# Tuning a minibinder against a clostridial PRD domain

The surface this binder covers is built mostly from helices, with a few loop residues alongside, and it mixes nonpolar, polar and charged side chains. It belongs to a PRD domain-containing protein from Clostridia.

Target sequence: MDSEILERLEILHTSGQISEQDKDRTIKAINYLENKLKIKVEKEMGGMFATHLAKALSRIACNEAIEESSEEAEVAVREHPEILREAEILFEDTLGIKDVPKGEINFIAMYMNLLLNS

The starting design is a 92-residue minibinder that the model cannot place on the target with confidence.

Starting sequence: MKERLEKLIKEAIEKNPGNDPDSDLIDILRSLKDLYVILSSPNSSFSPLQRFLAVSPVREQIKVDPFPKEIKKKARKLLREVIREAREKRRQ

Co-folded model of the target and the binder:
Amino acid sequence: MDSEILERLEILHTSGQISEQDKDRTIKAINYLENKLKIKVEKEMGGMFATHLAKALSRIACNEAIEESSEEAEVAVREHPEILREAEILFEDTLGIKDVPKGEINFIAMYMNLLLNS
Amino acid sequence: MKERLEKLIKEAIEKNPGNDPDSDLIDILRSLKDLYVILSSPNSSFSPLQRFLAVSPVREQIKVDPFPKEIKKKARKLLREVIREAREKRRQ
């Protein structure tokens, strides 16, 4: 994992935006994606993904999850059901989080689409 | 533009050492810096598809994050500047 991504997560944690658990789960997610999908997560796209996943985890932990998906997010992921499925797997299987609202899943899938369509 | 955003990020971090309402500003500024790098870089670094796909997530972030309305207006203006300046950089 790129060291700048780790530095971003540390800043989010020390600024109080995310918990240590949110940080550790985000690191686990990025390592999972790199190993499973045989990709190298670059610092720019990886930084955007890491930031948004960590903040999504914080919202979920605080019962502040984004419930409904925007039309823009739905359109962005509609033609990529494999990416939507990977986002679902990431939350449920890799991170062990059930019942994640569609708004959060689609939001993360937009960033996964960016990472995976290189 | 990248150096401007890095300075703004550093200043925002220094002003916000704890948990407060300005912490989401740091996130937006970092996303805008990443977007600038993606949009201004050559095709050997990022594909045209990646550049096309990168704008929508940042625009959505500005929409959904819990910002005061004035901060959202500034973020949208800065997004337009980032896109414009990145296009100019690529033409050089």
């Amino acid at each position: 994992m790129d060291s700048e991504i780790l530095e971003r997560l540390e800043i989010l944690h020390t600024s109080g935006q995310i918990s240590e658990q949110d940080k550790d789960r985000t690191i686990k997610a990025i390592n999972y994606l790199e190993n499973k999908l045989k990709i190298k997560v670059e610092k720019e796209m990886g930084g955007m993904f890491a930031t948004h996943l960590a903040k999504a985890l914080s919202r979920i932990a605080c019962n502040e999850a984004i419930e409904e998906s925007s039309e823009e997010a739905e359109v962005a992921v509609r033609e990529h059901p494999e990416i939507l499925r990977e986002a679902e797997i990431l939350f449920e299987d890799t991170l062990g989080i059930k019942d994640v609202p569609k708004g959060e899943i689609n939001f993360i899938a937009m960033y996964m689409n960016l990472l995976l369509n290189s | 533009m990248k150096e401007r955003l890095e300075k703004l990020i550093k200043e925002a971090i220094e002003k916000n050492p704890g948990n407060d309402p300005d912490s989401d500003l740091i996130d937006i500024l970092r996303s805008l810096k990443d977007l600038y790098v993606i949009l201004s870089s050559p095709n050997s670094s990022f594909s045209p598809l990646q550049r096309f796909l990168a704008v929508s997530p940042v625009r959505e972030q500005i929409k959904v994050d819990p910002f005061p309305k004035e901060i959202k207006k500034k973020a949208r203006k800065l997004l337009r500047e980032v896109i414009r300046e990145a296009r100019e950089k690529r033409r050089q």

All structures and outcomes here come from computation, not from experiment. Each candidate makes one swap in the working design, meaning the best design so far, and is compared with it.

## 1. Binder Lys2, first helix

Per the model, binding moves upward from the start with glutamate in place of Lys2. The binder now has a defined pose, but Glu2 makes no lasting contact with the target, so contacts do not explain the gain. One possibility is that a negative charge near the helix's amino end steadies the fold. This candidate becomes the working design.

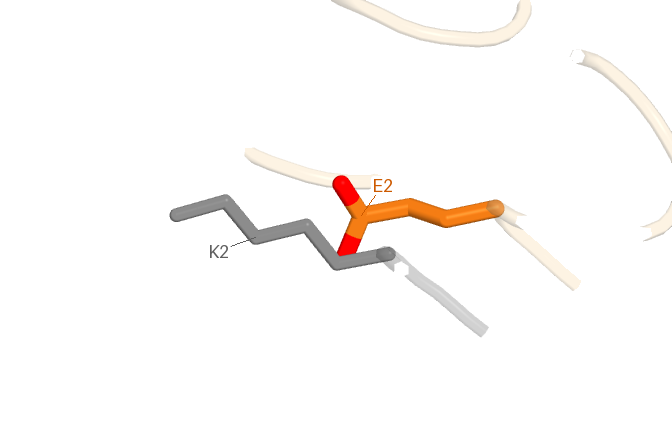
Glutamate (orange) in place of binder Lys2 (gray), with no target residue (blue in these close-ups) near enough to draw. Only one of the repeated predictions is pictured each time, with dashes for its possible hydrogen bonds; the text goes by what most predictions agree on, which may be fewer bonds.

## 2. Binder Leu53, third helix

When it comes to arginine in place of Leu53, predicted binding gets worse. Leucine rests against the target's Leu114 and Asn117, whereas the arginine candidate has no reliable placement. A charged group is probably a poor neighbour for the target's leucine. Leu53 stays.

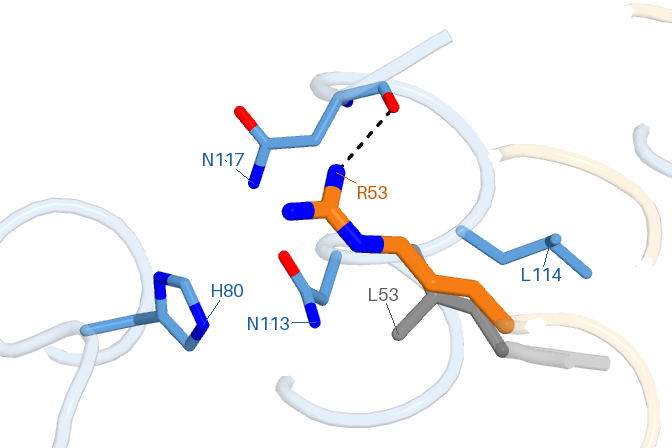
Arginine in place of binder Leu53, with target His80, Asn113, Leu114 and Asn117.

## 3. Binder Leu35, second helix

Relative to the working design, the candidate with glutamate in place of Leu35 is expected to bind far worse. Leucine only grazes the target's Met48, yet the swap leaves the pose uncertain. So light a contact hardly explains the loss, and the leucine may matter more to the binder's own core, where a charge would be costly. The swap is dropped.

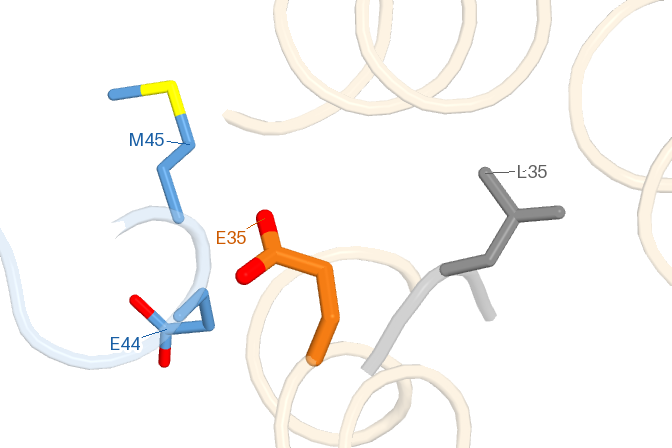
Glutamate in place of binder Leu35, laid onto the earlier design's pose, with target Glu44 and Met45.

## 4. Binder Glu60, third helix

Modelled binding moves sharply downward with methionine in place of Glu60. Glutamate hydrogen-bonds to the side chain and backbone of the target's Ser70 and lies against its Ala73, Phe107 and Met110. With methionine, the model finds no convincing arrangement. Methionine could offer nonpolar packing but is a poor hydrogen-bond partner, which suggests that the polar tip matters. Glu60 is kept.

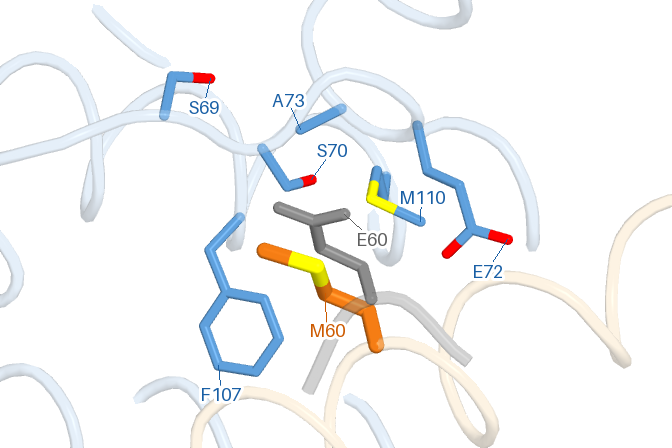
Methionine in place of binder Glu60, with target residues including Ser70, Ala73, Phe107 and Met110.

## 5. Binder Phe46, in a loop

With asparagine in place of Phe46, predicted binding gets far worse. The phenylalanine ring lies against the target's Glu44 and Met45, and without it the binder's position becomes unclear. Small, polar asparagine probably cannot cover a methionine as a broad ring does. The working design keeps Phe46.

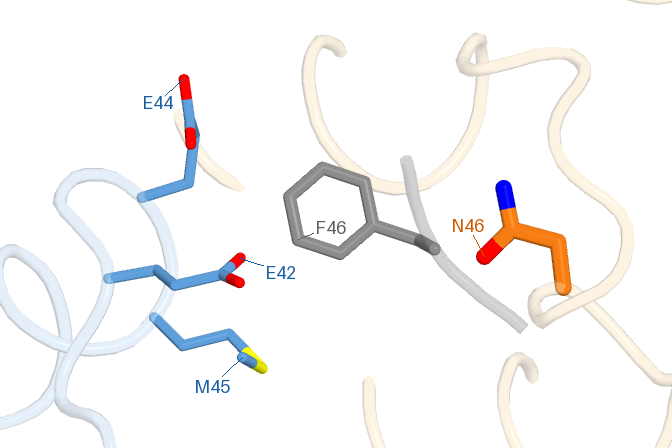
Asparagine in place of binder Phe46, laid onto the earlier design's pose, with target Glu42, Glu44 and Met45.

## 6. Binder Pro57, third helix

The candidate with leucine in place of Pro57 is predicted to bind far worse than the working design. Proline nestles against the target's Met110 and Tyr111, while leucine yields no dependable pose. Although proline is usually unwelcome in a helix, its compact ring, or the bend it can impose, may suit this surface. Pro57 remains.

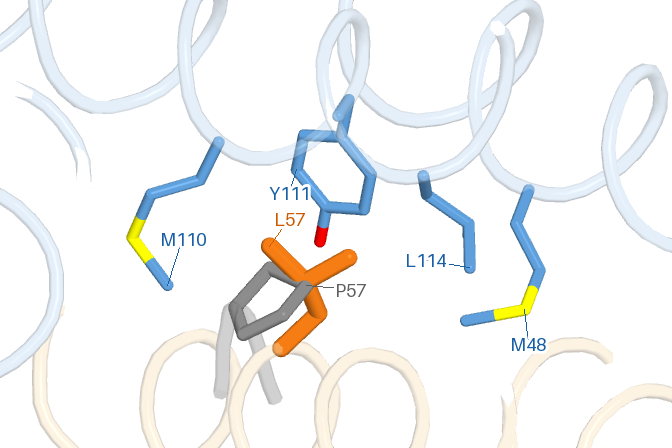
Leucine in place of binder Pro57, with target Met48, Met110, Tyr111 and Leu114.

## 7. Binder Gln50, third helix

Per the model, binding moves downward with serine in place of Gln50. Glutamine touches the target's Met45 and Ser118, and the serine candidate cannot be placed with any certainty. Serine is also polar but much shorter, so lost reach is a plausible cause. The swap is set aside.

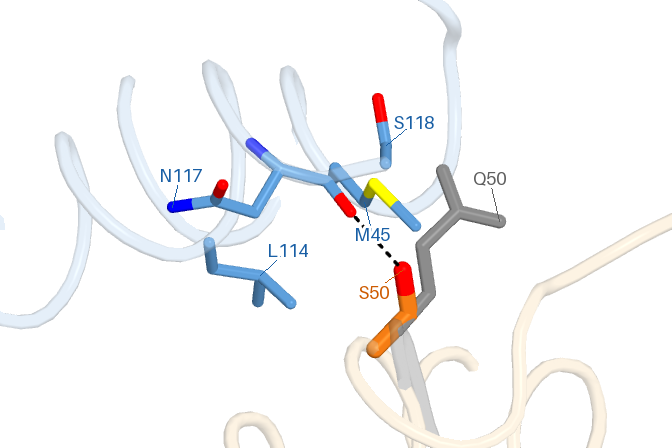
Serine in place of binder Gln50, with target Met45, Leu114, Asn117 and Ser118.

## 8. Binder Arg30, second helix

When it comes to phenylalanine in place of Arg30, predicted binding gets better. Arginine only brushes the target's Ile11 and Leu12, whereas the ring packs against both and against the target's Arg8. The likely benefit is that a nonpolar patch gains a nonpolar cover, while a positive charge leaves the neighbourhood of another.

Elsewhere, hydrogen bonds form from binder Ser23, Asp34 and Pro57 to target Gln17, Met48 and Tyr111, respectively. Some contacts also disappear, including the hydrogen bond from binder Ser31 to target His52. Phe30 joins Glu2 in the working design.

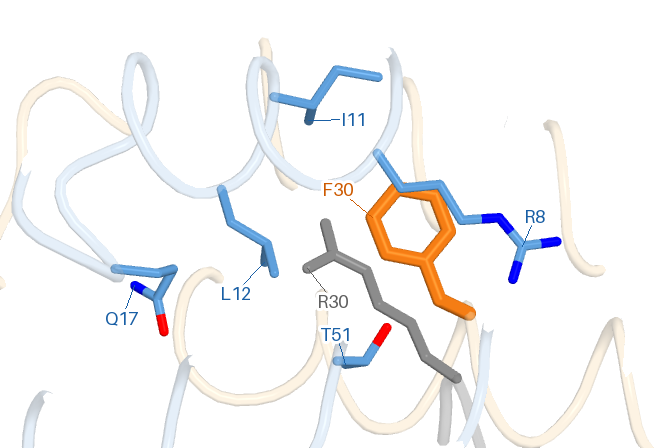
Phenylalanine in place of binder Arg30, with target residues including Arg8, Ile11 and Leu12.

## 9. Binder Glu60, third helix

Relative to the working design, lysine in place of Glu60 is expected to weaken binding. Glutamate sits near the target's like-charged Glu72, so reversing the charge might seem helpful. Yet lysine forms no salt bridge there. It keeps the contact with target Phe107 but loses the Met110 packing and the hydrogen bond to Ser70.

A new salt bridge from binder Asp27 to target Lys55 does not make up the difference. Together with the methionine result, this points to the value of a good hydrogen-bond acceptor here. Glu60 stays.

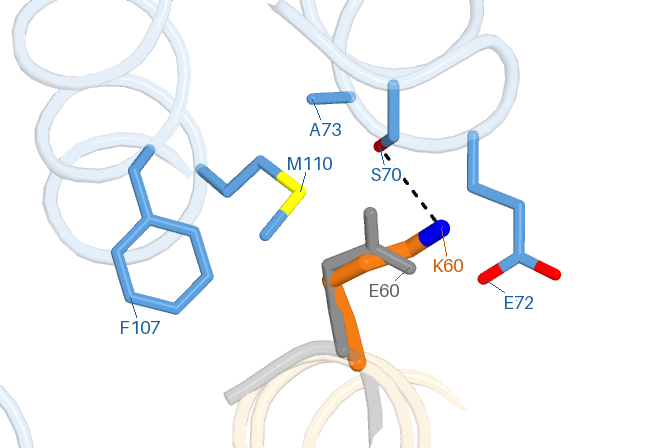
Lysine in place of binder Glu60, with target residues including Ser70, Glu72, Phe107 and Met110.

## 10. Binder Lys33, second helix

Modelled binding moves neither clearly up nor down with arginine in place of Lys33. Lysine scarcely reaches the target's Glu4 and Arg8. Arginine forms a salt bridge with the first but approaches the positive charge of the second, so attraction and repulsion may roughly cancel. Lys33 is retained.

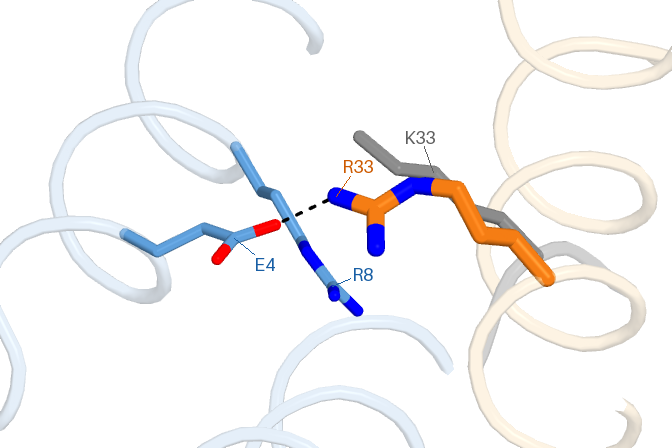
Arginine in place of binder Lys33, with target Glu4 and Arg8.

## 11. Binder Gln50, third helix

With lysine in place of Gln50, predicted binding stays about where it was. Lysine lies against the target's Met45 and Ser118, just as glutamine does. Since short serine fares worse and long lysine is tolerated, length seems to matter more here than the group at the tip. The working design is unchanged.

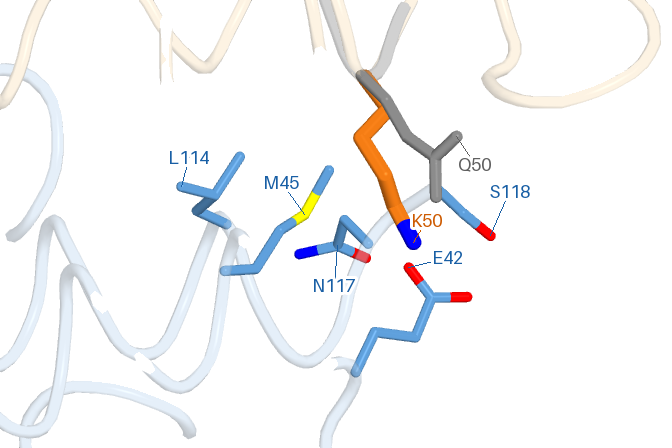
Lysine in place of binder Gln50, with target residues including Met45, Asn117 and Ser118.

## 12. Binder Ser56, third helix

The candidate with arginine in place of Ser56 is predicted to bind far better than the working design. Serine hydrogen-bonds to the target's Glu72. Arginine forms salt bridges with target Glu72 and Glu79 and also packs against Ala76 and Met110. Its long stem and charged tip appear well matched to a site where acidic residues border nonpolar ones.

Among other shifts, binder Gln50 gains a hydrogen bond to the backbone of target Asn117, while binder Asp65 loses its salt bridge to target Arg59. Arg56 is carried forward with Glu2 and Phe30.

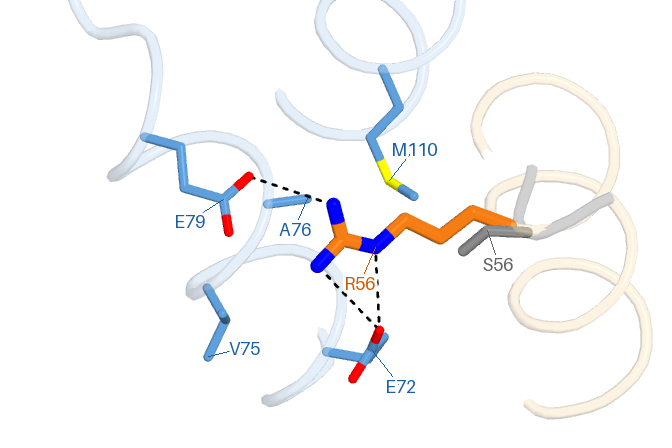
Arginine in place of binder Ser56, with target Glu72, Val75, Ala76, Glu79 and Met110.

## 13. Binder Phe52, third helix

Per the model, binding moves downward with alanine in place of Phe52. Neither side chain keeps a contact with the target, but the neighbouring binder Leu53 loses its packing against target Asn113. The effect is presumably indirect, with the ring helping to hold its helix in position. Phe52 is kept.

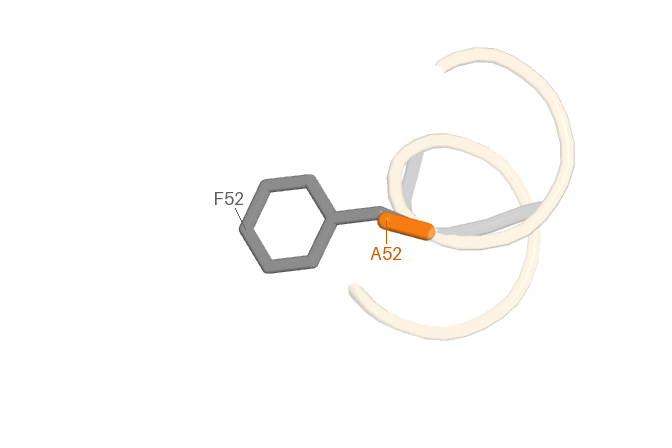
Alanine in place of binder Phe52, with no target residue near enough to draw.

## 14. Binder Ser45, in a loop

When it comes to glycine in place of Ser45, predicted binding gets worse. Neither residue steadily touches the target, although the hydrogen bond from binder Gln50 to the backbone of target Asn117 disappears. Glycine gives a chain extra freedom and may loosen the loop leading into the third helix. The swap is dropped.

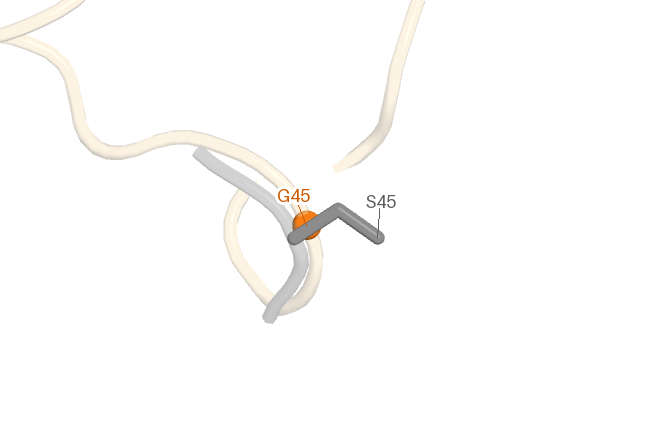
Glycine in place of binder Ser45, with no target residue within drawing range.

## 15. Binder Ile13, first helix

Relative to the working design, the candidate with tyrosine in place of Ile13 is expected to bind worse. Isoleucine rests on the target's Ser15. Tyrosine keeps that contact, reaches target Ile11 and hydrogen-bonds to Thr14.

However, binder Ile26, Leu53 and Ala54 lose their packing against target Gln17, Asn113 and Met48, respectively. The larger ring may win its local contacts by shifting the rest of the binder. Ile13 remains.

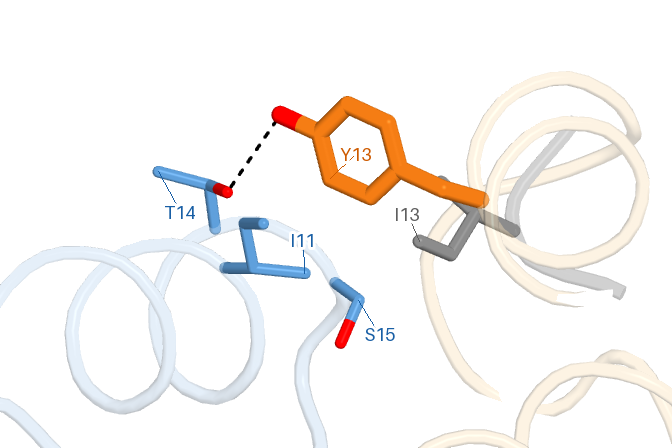
Tyrosine in place of binder Ile13, with target Ile11, Thr14 and Ser15.

## 16. Binder Ala54, third helix

Modelled binding moves steeply downward with isoleucine in place of Ala54. Alanine's methyl group fits against the target's Met48 and Leu114. Isoleucine still meets Leu114 but trades Met48 for Met45, while binder Gln50 and Leu53 lose touch with target Met45 and Asn113, respectively. The space is probably too tight for a branched side chain. Ala54 stays.

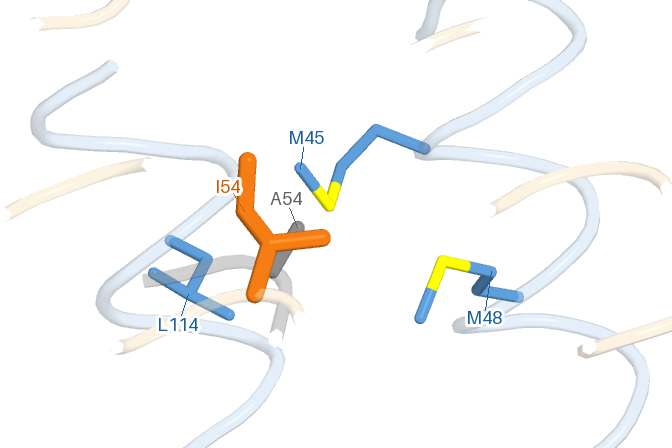
Isoleucine in place of binder Ala54, with target Met45, Met48 and Leu114.

## 17. Binder Phe46, in a loop

With leucine in place of Phe46, predicted binding gets far worse. The ring lies against the target's Met45, whereas leucine finds no lasting contact. Binder Ile38 picks up a contact with that methionine, but binder Gln50 loses its own. Both asparagine and leucine fare badly here, which suggests that the position needs the ring's size and flat shape as well as its nonpolar character. Phe46 is retained.

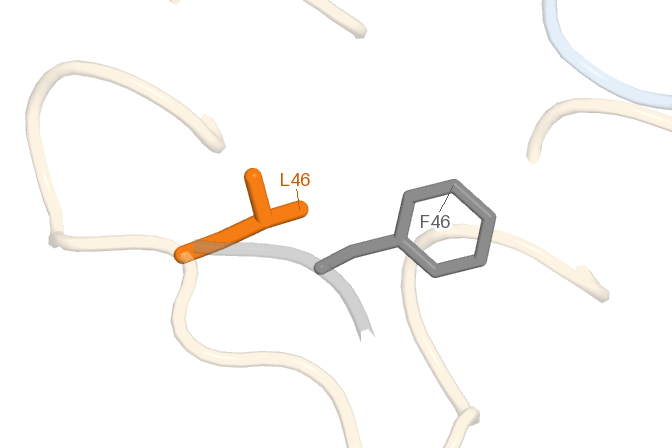
Leucine in place of binder Phe46, with the old binder laid onto the new pose and no target residue near enough to draw.

## 18. Binder Ala54, third helix

The candidate with valine in place of Ala54 is predicted to bind far worse than the working design. Valine touches the same target residues as alanine, Met48 and Leu114, so its own contacts do not explain the drop. Elsewhere, binder Ile13, Ile26 and Leu53 part from target Ser15, Gln17 and Asn113, respectively. As with isoleucine, extra bulk may disturb how the binder sits, and branching next to the backbone also suits a helix less well. The swap is set aside.

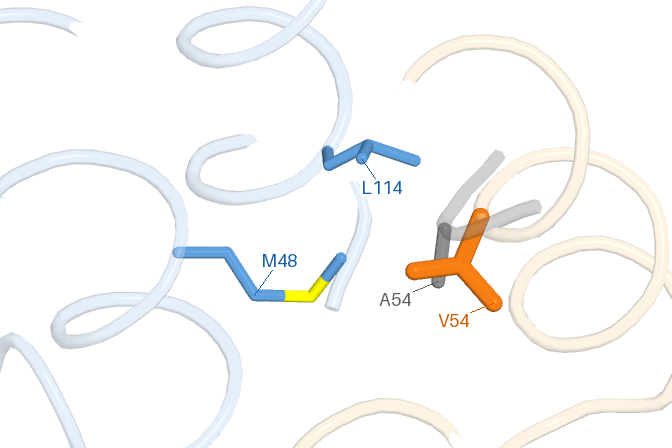
Valine in place of binder Ala54, with target Met48 and Leu114.

## The final design

The best design overall is candidate 12, with glutamate in place of Lys2, phenylalanine in place of Arg30 and arginine in place of Ser56. It is predicted to bind far better than the start, and its interface is modelled with confidence.

Final sequence: MEERLEKLIKEAIEKNPGNDPDSDLIDILFSLKDLYVILSSPNSSFSPLQRFLAVRPVREQIKVDPFPKEIKKKARKLLREVIREAREKRRQ

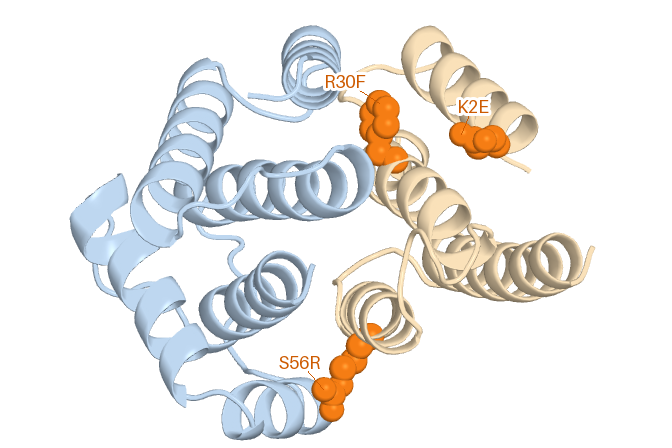
The whole final complex, with the target pale blue, the binder pale orange and the side chains that differ from the start as orange spheres.

## What this target wants from a binder

The predictions favor a third helix that combines close packing with well-placed polar groups. They favor arginine at binder position 56, spanning target Glu72 and Glu79, and glutamate at 60, hydrogen-bonding to target Ser70. Leucine at 53, a small alanine at 54 and proline at 57 cover the target's patch of Met48, Met110, Tyr111 and Leu114, while binder position 50 appears to need a long side chain.

Beyond that helix, they favor aromatic rings at binder position 30, over target Ile11 and Leu12, and at 46, against target Met45. They also favor the binder's Glu2, Leu35, Ser45 and Phe52, which touch the target little or not at all and may support the fold.

The changes they disfavor are arginine at binder position 53, glutamate at 35, branched bulk at 54 or 57, tyrosine at 13, glycine at 45, and loss of the acid at 60 or the rings at 46 and 52. On this surface, a new contact appears to help predicted binding only when it suits the neighbouring charges and leaves the binder well seated.